Review of a nanobody against a Bathyarchaeota ribonucleoside-triphosphate reductase-like protein

The starting design was a 116-residue nanobody that sat against a loop-rich patch on a ribonucleoside-triphosphate reductase-like protein from unclassified Candidatus Bathyarchaeota. All structures and binding effects here were computed, so experiments might show something different.

Target sequence: MRIKGFVDLSMVDWDGHVVSVVWTPGCNFRCGFCFNKTLVLKPESLSDVPEEKVLSFLDANRRFLDGICITGGEPTLQPDLDVFCGKVKKLGLKVKLDSNGSNPAVLKSLISRGLIDYVALDVKAPLNPESYGRVTGVSSESLVERVKESISLLMNSGLDYEFRTTVVPGLHSEDDIRMICEDIRGAKRYVLQVYRPGDTIDPSFKMLKPPSREFMLKLAEIASKYVKEVRVRGLV

Starting design: QLQLVESGGGLVQAGGSLRLSCTASGSVAATGWFRQGPGKEREFVAYIGVDDGSTYYADSVKGRFTISRDNAKNTLYLQMNSLKSEDTAVYYCAAQEDGPPHRLVWGKGTRVTVSS

Backbone model:
């Protein structure tokens, strides 16, 4: 599998777990607020991390580590993601997958084969082409239907999961979060991630301040009417 | 650079107690304790999330060790009770940086020796 980033130990990428983190290249979205600009736009400018280096680290530390978090651009674009997950599972380690939900067939295959243990699925906007186009740069009814399919798949799978929205000032309102929550009603867990300025795909997002604590807590209150467990991350 | 300063290590008899402290010089996303026993790999002990105060423990210390934070002092604590000889190790404070590249930063360590 192509790997462009590796963090050996993280306490913040999977709640209750100590994990390694790997970043895969490329994404089929163009979110202006995306922090993974180079990974999405110019992945070949990044040095490769040998897959064997990652697997050797996991094997040497398997009594210490709980697993791995696979993230990046969009990991489901990697044609050998399932093979890599299988190698990690063979070590007796757990796999968390971050995904934008655009590839429900890949998610279904990974889940049915027991190759992943947790999914963090991004719900970027209200599930309609206009809202998704505004936030992700991709406006299509078929994309939105695939994301809806991924949501339904996770909710019916028996797998542990979270739905996640990065809340960006000027892109997400209270009404937007309410509409997202209507589409994920009854989910196990919903995470509201605070946007923080960084090296974003669209430079205009670099100047935006993070949403206020008060605003994020208001959004969490709205979401709690729909979802059993609501978390806010990044309030520091 | 984020810096971590541990204290509270020492010699204690089996069944005894110690309290470790660690003060961070800057903003952190999570803080925790790791340890390395003689001839062993470094292992996880416990951590606490800064945002929600959630605590997580290695199975080997559950019920005996308690992690906590004083956010005003930016200080992490580990209360270690019912100590066993297997708890003999150098204990390291660790903190996850609150921004890119989100590096895990280590303290210098404090030695705990549990005698029989």
């Amino acid at each position: 599998m192509r790997i462009k980033g590796f963090v050996d130990l993280s306490m913040v990428d999977w709640d209750g777990h100590v994990v390694s983190v790997v970043w895969t290249p490329g994404c089929n979205f163009r979110c202006g607020f995306c922090f993974n600009k180079t990974l999405v736009l110019k992945p070949e400018s990044l040095s490769d991390v040998p897959e064997e280096k990652v697997l050797s680290f996991l094997d040497a530390n398997r009594r210490f580590l709980d697993g791995i978090c696979i993230t990046g651009g969009e990991p489901t674009l990697q044609p050998d993601l399932d093979v890599f997950c299988g190698k990690v599972k063979k070590l007796g380690l757990k796999v968390k997958l971050d995904s934008n939900g655009s590839n429900p067939a890949v998610l279904k295959s990974l889940i049915s084969r027991g190759l992943i243990d947790y999914v963090a699925l991004d719900v970027k906007a209200p599930l309609n082409p206009e809202s998704y186009g505004r936030v992700t740069g991709v406006s299509s009814e078929s994309l939105v239907e695939r994301v809806k399919e991924s949501i339904s798949l996770l909710m019916n799978s028996g797998l542990d999961y979270e739905f996640r929205t990065t809340v960006v000032p000027g892109l997400h309102s209270e009404d937007d979060i309410r509409m997202i929550c209507e589409d994920i009603r009854g989910a196990k867990r919903y995470v509201l991630q605070v946007y923080r300025p960084g090296d974003t795909i669209d430079p205009s997002f670099k100047m935006l301040k993070p949403p206020s604590r008060e605003f994020m807590l208001k959004l969490a209150e709205i979401a709690s009417k729909y979802v059993k467990e609501v978390r806010v991350r990044g309030l520091v | 650079q984020l810096q971590l300063v541990e204290s509270g290590g020492g010699l204690v008899q089996a069944g005894g107690s110690l309290r470790l402290s660690c003060t961070a010089s800057g903003s952190v996303a999570a803080t925790g304790w790791f340890r390395q026993g003689p001839g062993k790999e470094r292992e996880f002990v416990a951590y606490i999330g800064v945002d929600d105060g959630s605590t997580y423990y290695a199975d080997s210390v559950k019920g005996r060790f308690t992690i906590s934070r004083d956010n005003a002092k930016n200080t992490l604590y580990l209360q270690m009770n019912s100590l066993k000889s297997e708890d003999t190790a150098v204990y390291y404070c660790a903190a996850q940086e609150d921004g890119p590249p989100h590096r895990l930063v280590w303290g210098k360590g404090t030695r705990v020796t549990v005698s029989s």

Numbering runs sequentially along each chain, not by an antibody scheme. Binder F34 lay against target M11 and F64, binder F44 against target V18, and binder Y56 against target D15 and G16. Binder L104 and W106 shared target L9. The binder's Y47, D51 and Q96 formed hydrogen bonds to the target backbone at G16, G234 and M11, respectively. Each variant was made from, and compared with, the best design up to that point, called the parent.

1. Q96M replaced a binder glutamine that rested on target S10 and V12 and hydrogen-bonded to the backbone of M11. The model said that Q96M weakened the interface, and the parent was kept. The variant could not be placed reliably on the target. A methionine side chain cannot reproduce the amide's hydrogen bond, which may account for the loss.

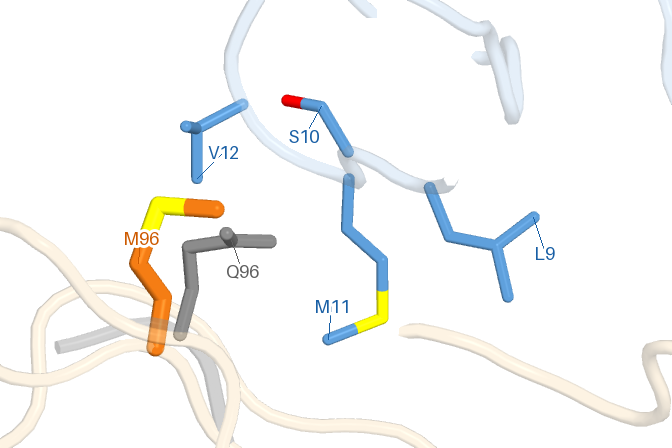
Q96M laid onto the parent's pose, with the old side chain in gray, the new one in orange and target L9, S10, M11 and V12 in blue. The close-ups each come from a single predicted structure, whose polar contacts are dashed; a bond that most other predictions lack is treated as absent in the text.

2. L104Y put an aromatic ring where the binder's leucine had leaned on target L9. In the parent, this mutation seemed unfavorable to predicted binding, and it was dropped. No trustworthy pose emerged, so it could only be inferred that tyrosine was too bulky for the space beside L9.

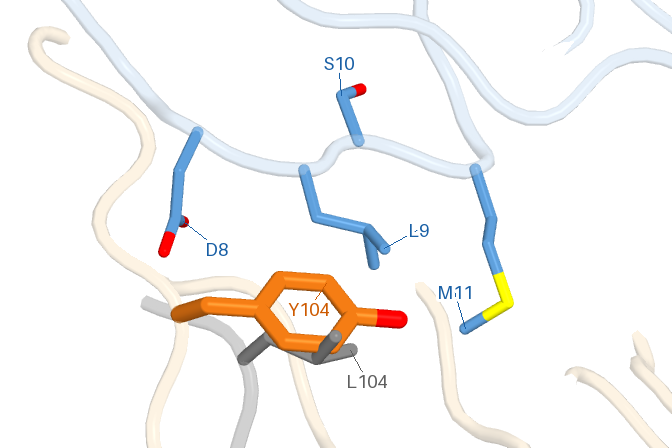
L104Y beside target D8, L9, S10 and M11.

3. Q96L exchanged the binder glutamine that met target S10, V12 and the M11 backbone for a branched hydrocarbon. Carrying Q96L, the nanobody was predicted to be a weaker binder than the parent, which stayed in place. Its position on the target was uncertain. Leucine, like methionine, lacks an amide, suggesting that nonpolar contact could not stand in for hydrogen bonding here.

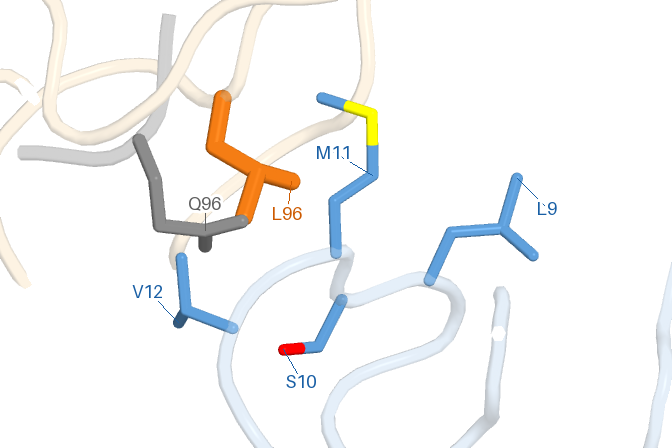
Q96L near target L9, S10, M11 and V12.

4. L104W introduced tryptophan in place of the binder leucine touching target L9. When this mutation was made, modelled binding went down, and it was not kept. The model settled on no reliable arrangement, but the agreement with L104Y pointed to a shortage of room for large rings.

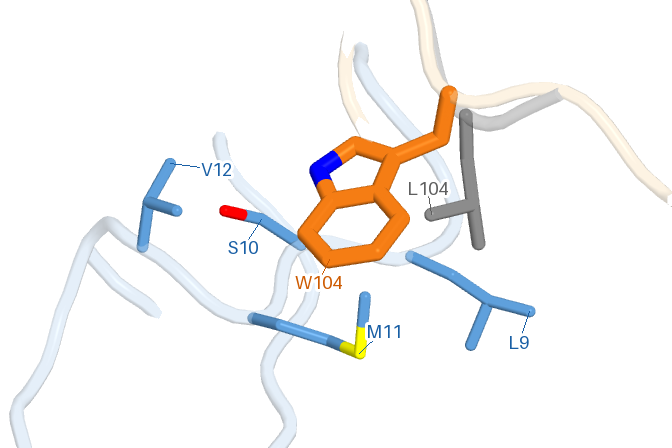
L104W laid onto the parent's pose, with target L9, S10, M11 and V12.

5. A30L enlarged a binder alanine that only grazed target M11 and V12. The mutation compromised predicted affinity, so alanine was retained. There was no dependable pose from which to read new contacts. Possibly the gap between alanine and the target loop was too small to hold a leucine.

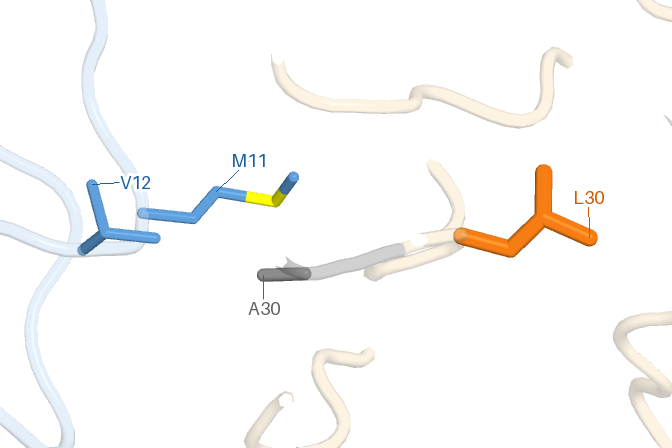
A30L overlaid on the parent's pose, next to target M11 and V12.

6. Q96N kept the binder's amide but removed a methylene from the side chain that contacted target S10, V12 and the M11 backbone. By the model's estimate, Q96N left the binder holding the target far more tightly, and this variant became the parent. N96 hydrogen-bonded to the backbone of both L9 and M11 and stayed against S10, while giving up V12. Elsewhere, binder F34 gained contact with target L9, and binder P101 with target V7. The shorter amide probably matched the loop backbone better and let neighboring side chains settle closer. Size alone was an unlikely explanation, since the similarly sized leucine had fared poorly.

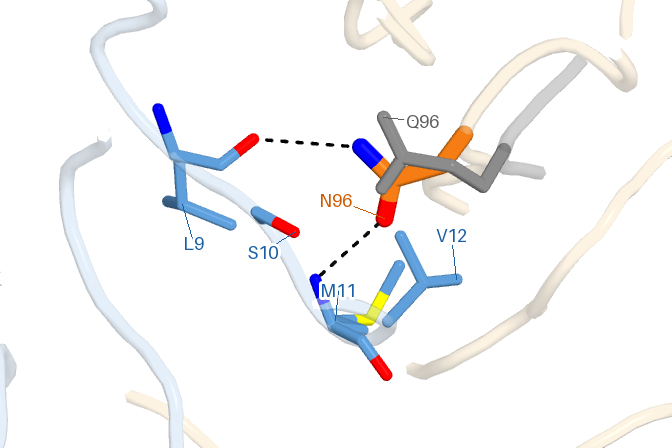
Q96N alongside target L9, S10, M11 and V12.

7. Y47K removed a binder tyrosine that, in the new parent, lay across target M11, G16, H17 and V18 and hydrogen-bonded to the backbone of G16 and H17. The model said that Y47K greatly weakened the interface, and tyrosine was kept. Lysine still touched M11, G16 and H17 and bonded to the backbone of M11 and H17, but it missed V18. A flexible, charged chain was probably a poor substitute for a flat ring over this partly hydrophobic surface.

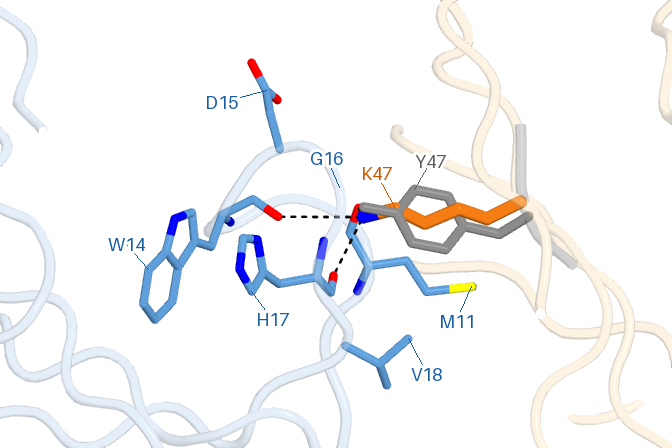
Y47K with target M11, W14, D15, G16, H17 and V18.

8. L104W was made again, now in the parent carrying N96, where binder L104 still rested on target L9. In this setting it seemed strongly unfavorable to computed binding, and it was discarded. Once more the complex could not be modelled with confidence. The change at position 96 had apparently opened no room for tryptophan.

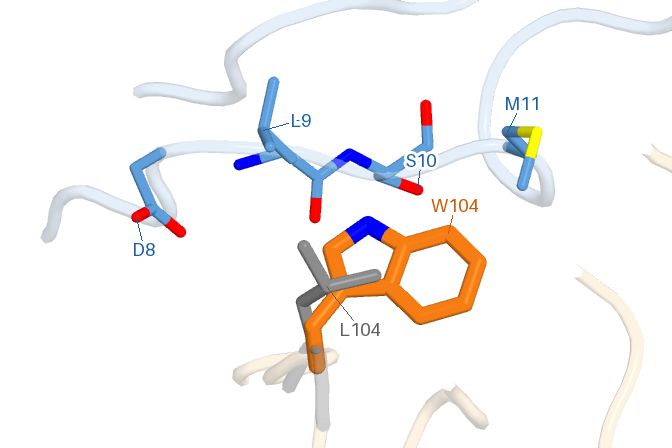
L104W beside target D8, L9, S10 and M11.

9. T31M gave a longer, less polar side chain to a binder position that just brushed target M11. Carrying T31M, the nanobody was expected to be a stronger binder than the parent, and the mutation was carried forward with Q96N. Binder M31 made no more than glancing contact with M11 either, although binder W106 now reached target F64. The residue's own contacts did not explain the gain, which may have come indirectly through the shape or seating of the binder.

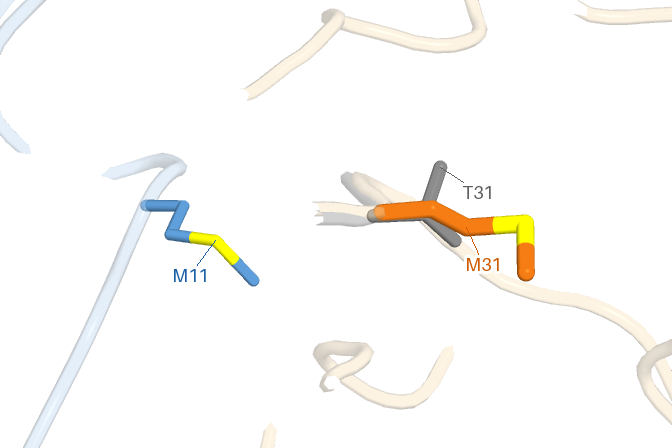
T31M next to target M11.

10. Y47E placed an acid where the binder's tyrosine covered target M11, G16, H17 and V18 and, in this parent, hydrogen-bonded to the backbone of W14, G16 and H17. With this mutation, predicted binding fell sharply, and the parent stood. E47 touched only M11, and binder F34 lost target L9. Glutamate probably lacked both the ring's breadth and a hydrogen-bond donor to offer the loop.

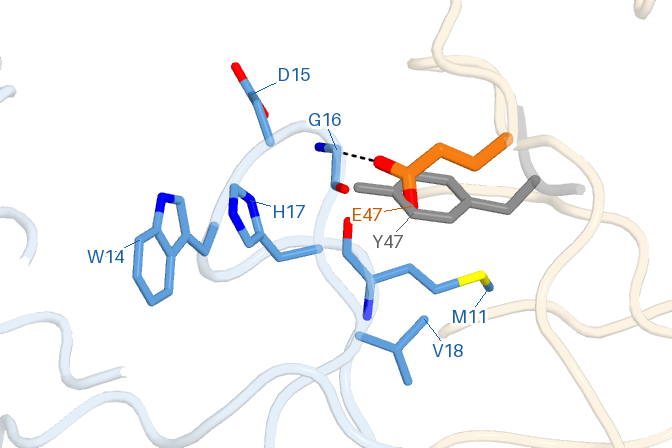
Y47E near target M11, W14, D15, G16, H17 and V18.

11. Y47W swapped the same binder tyrosine, with its packing between target M11 and V18 and its backbone hydrogen bonds, for a larger aromatic. The mutation severely compromised computed affinity and was set aside. W47 retained only the M11 contact, and binder F44 came away from target V18. Aromatic character was evidently not enough, perhaps because the indole could not match tyrosine's shape or the position of its hydroxyl.

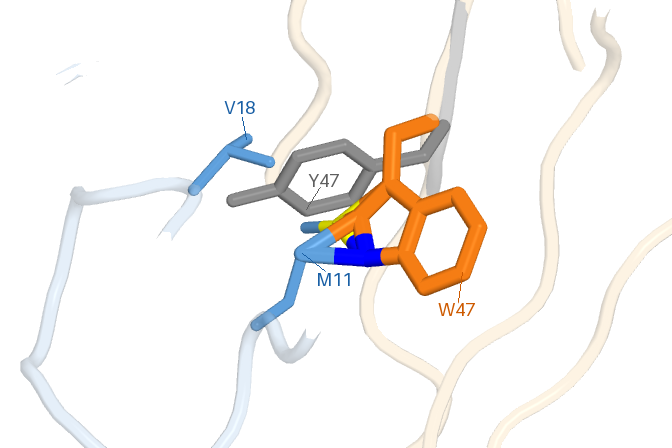
Y47W with the parent laid onto the variant's pose, showing target M11 and V18.

12. Y47G stripped away the binder side chain that spanned target M11, G16, H17 and V18 and bonded to the loop backbone. According to the prediction, Y47G left the binder holding the target far less tightly, so Y47 remained. G47 had no lasting contact with the target. Binder F34 lost target M11 and V18, while binder Y56 lost target D15 and gained a hydrogen bond to the M11 backbone. These shifts suggested that the tyrosine also helped keep its neighbors in position.

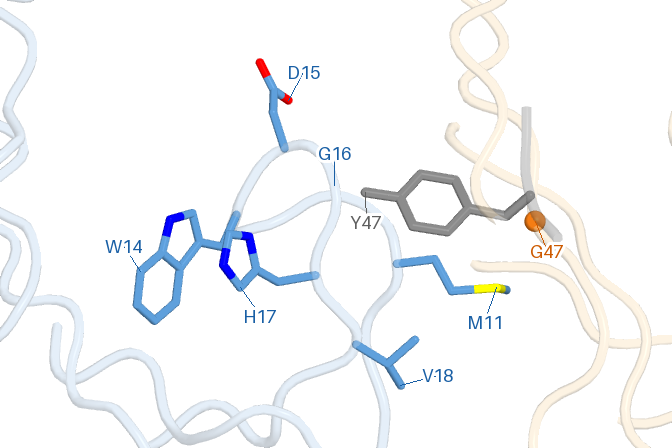
Y47G with target M11, W14, D15, G16, H17 and V18.

13. L104S put a small polar residue in place of the binder leucine lying against target L9. The model said that L104S strengthened the interface, and this variant became the parent. S104 kept the L9 contact and added a hydrogen bond to target D8. Binder E41 also came against target R63, although binder Y47 lost its bond to the W14 backbone and binder P101 lost target V7. Serine probably suited the site because it offered the aspartate a hydroxyl without the bulk of tyrosine or tryptophan.

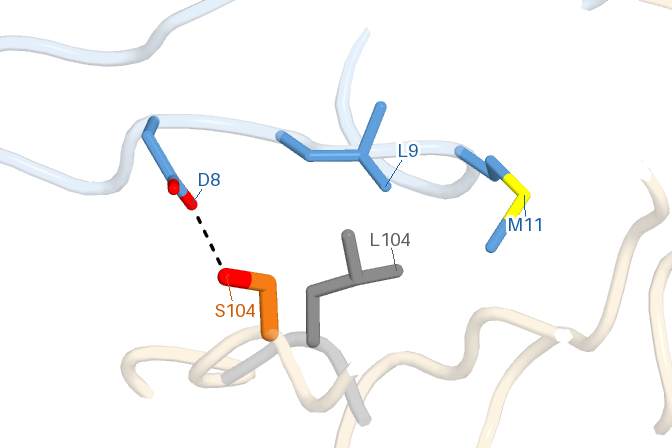
L104S beside target D8, L9 and M11.

14. D98S removed the binder carboxylate that formed a salt bridge with target R196. In the parent, the mutation seemed of little consequence for predicted binding, and it was not adopted. S98 made no persistent target contact, but binder D51 gained packing against target G234 and hydrogen bonds to the backbone of L235 and V236. Those gains may have offset the loss, or the salt bridge may have been worth little.

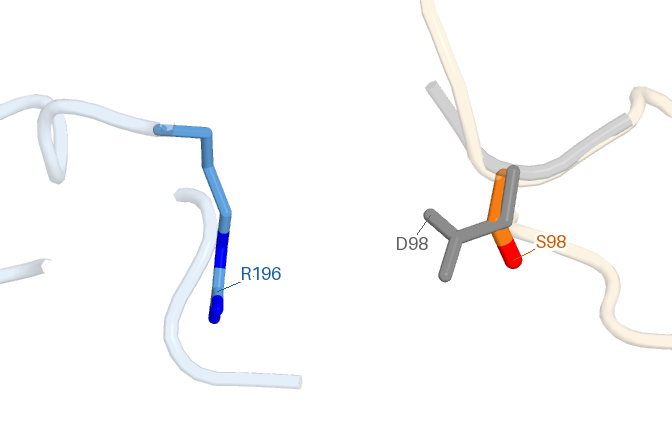
D98S next to target R196.

15. G99L added a hydrophobic side chain at a binder glycine that had no consistent contact with the target. Carrying G99L, the nanobody was predicted to bind about as well as the parent, which was retained. L99 lay against target R196. Contact with a flexible, charged side chain perhaps buried too little nonpolar surface to matter.

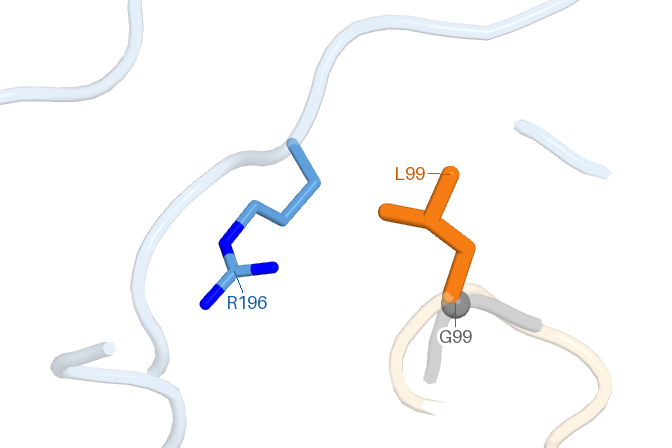
G99L near target R196.

The best design of the series carried T31M, Q96N and L104S. It ranked far above the starting design in predicted binding, and its interface was modelled with confidence.

Final design: QLQLVESGGGLVQAGGSLRLSCTASGSVAAMGWFRQGPGKEREFVAYIGVDDGSTYYADSVKGRFTISRDNAKNTLYLQMNSLKSEDTAVYYCAANEDGPPHRSVWGKGTRVTVSS

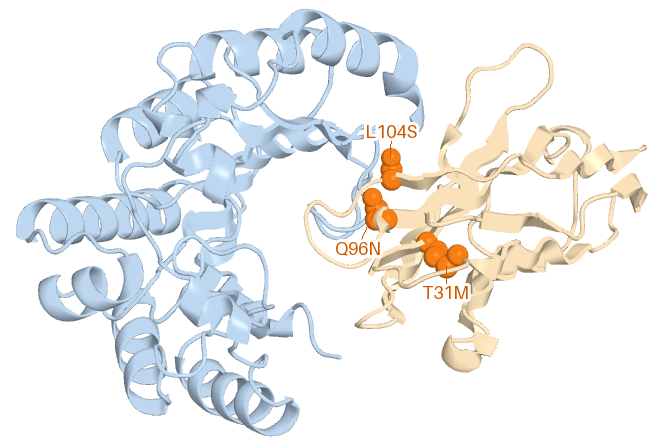
The whole final complex, with the target in pale blue, the binder in pale orange and the side chains that differ from the start as orange spheres.

The predictions favored a binder that met the target loop from D8 to V18 with closely fitted hydrogen-bonding side chains. Binder position 96 did best with asparagine, a short amide facing the backbone of L9 and M11. Position 47 called for tyrosine, which combined packing over M11 and V18 with bonds to the backbone of G16 and H17. Position 104 preferred serine beside D8 and L9, and methionine helped at 31 for reasons that stayed unclear. Around these, binder F34, F44 and W106 covered the hydrophobic target residues L9, M11, V18 and F64, and binder E41 formed a salt bridge with target R63, though none of these binder positions was varied. The mutations at 98 and 99, near target R196, made little difference. The predictions argued against nonpolar replacements at 96, large aromatics at 104, leucine at 30 and, most consistently, giving up the tyrosine at 47.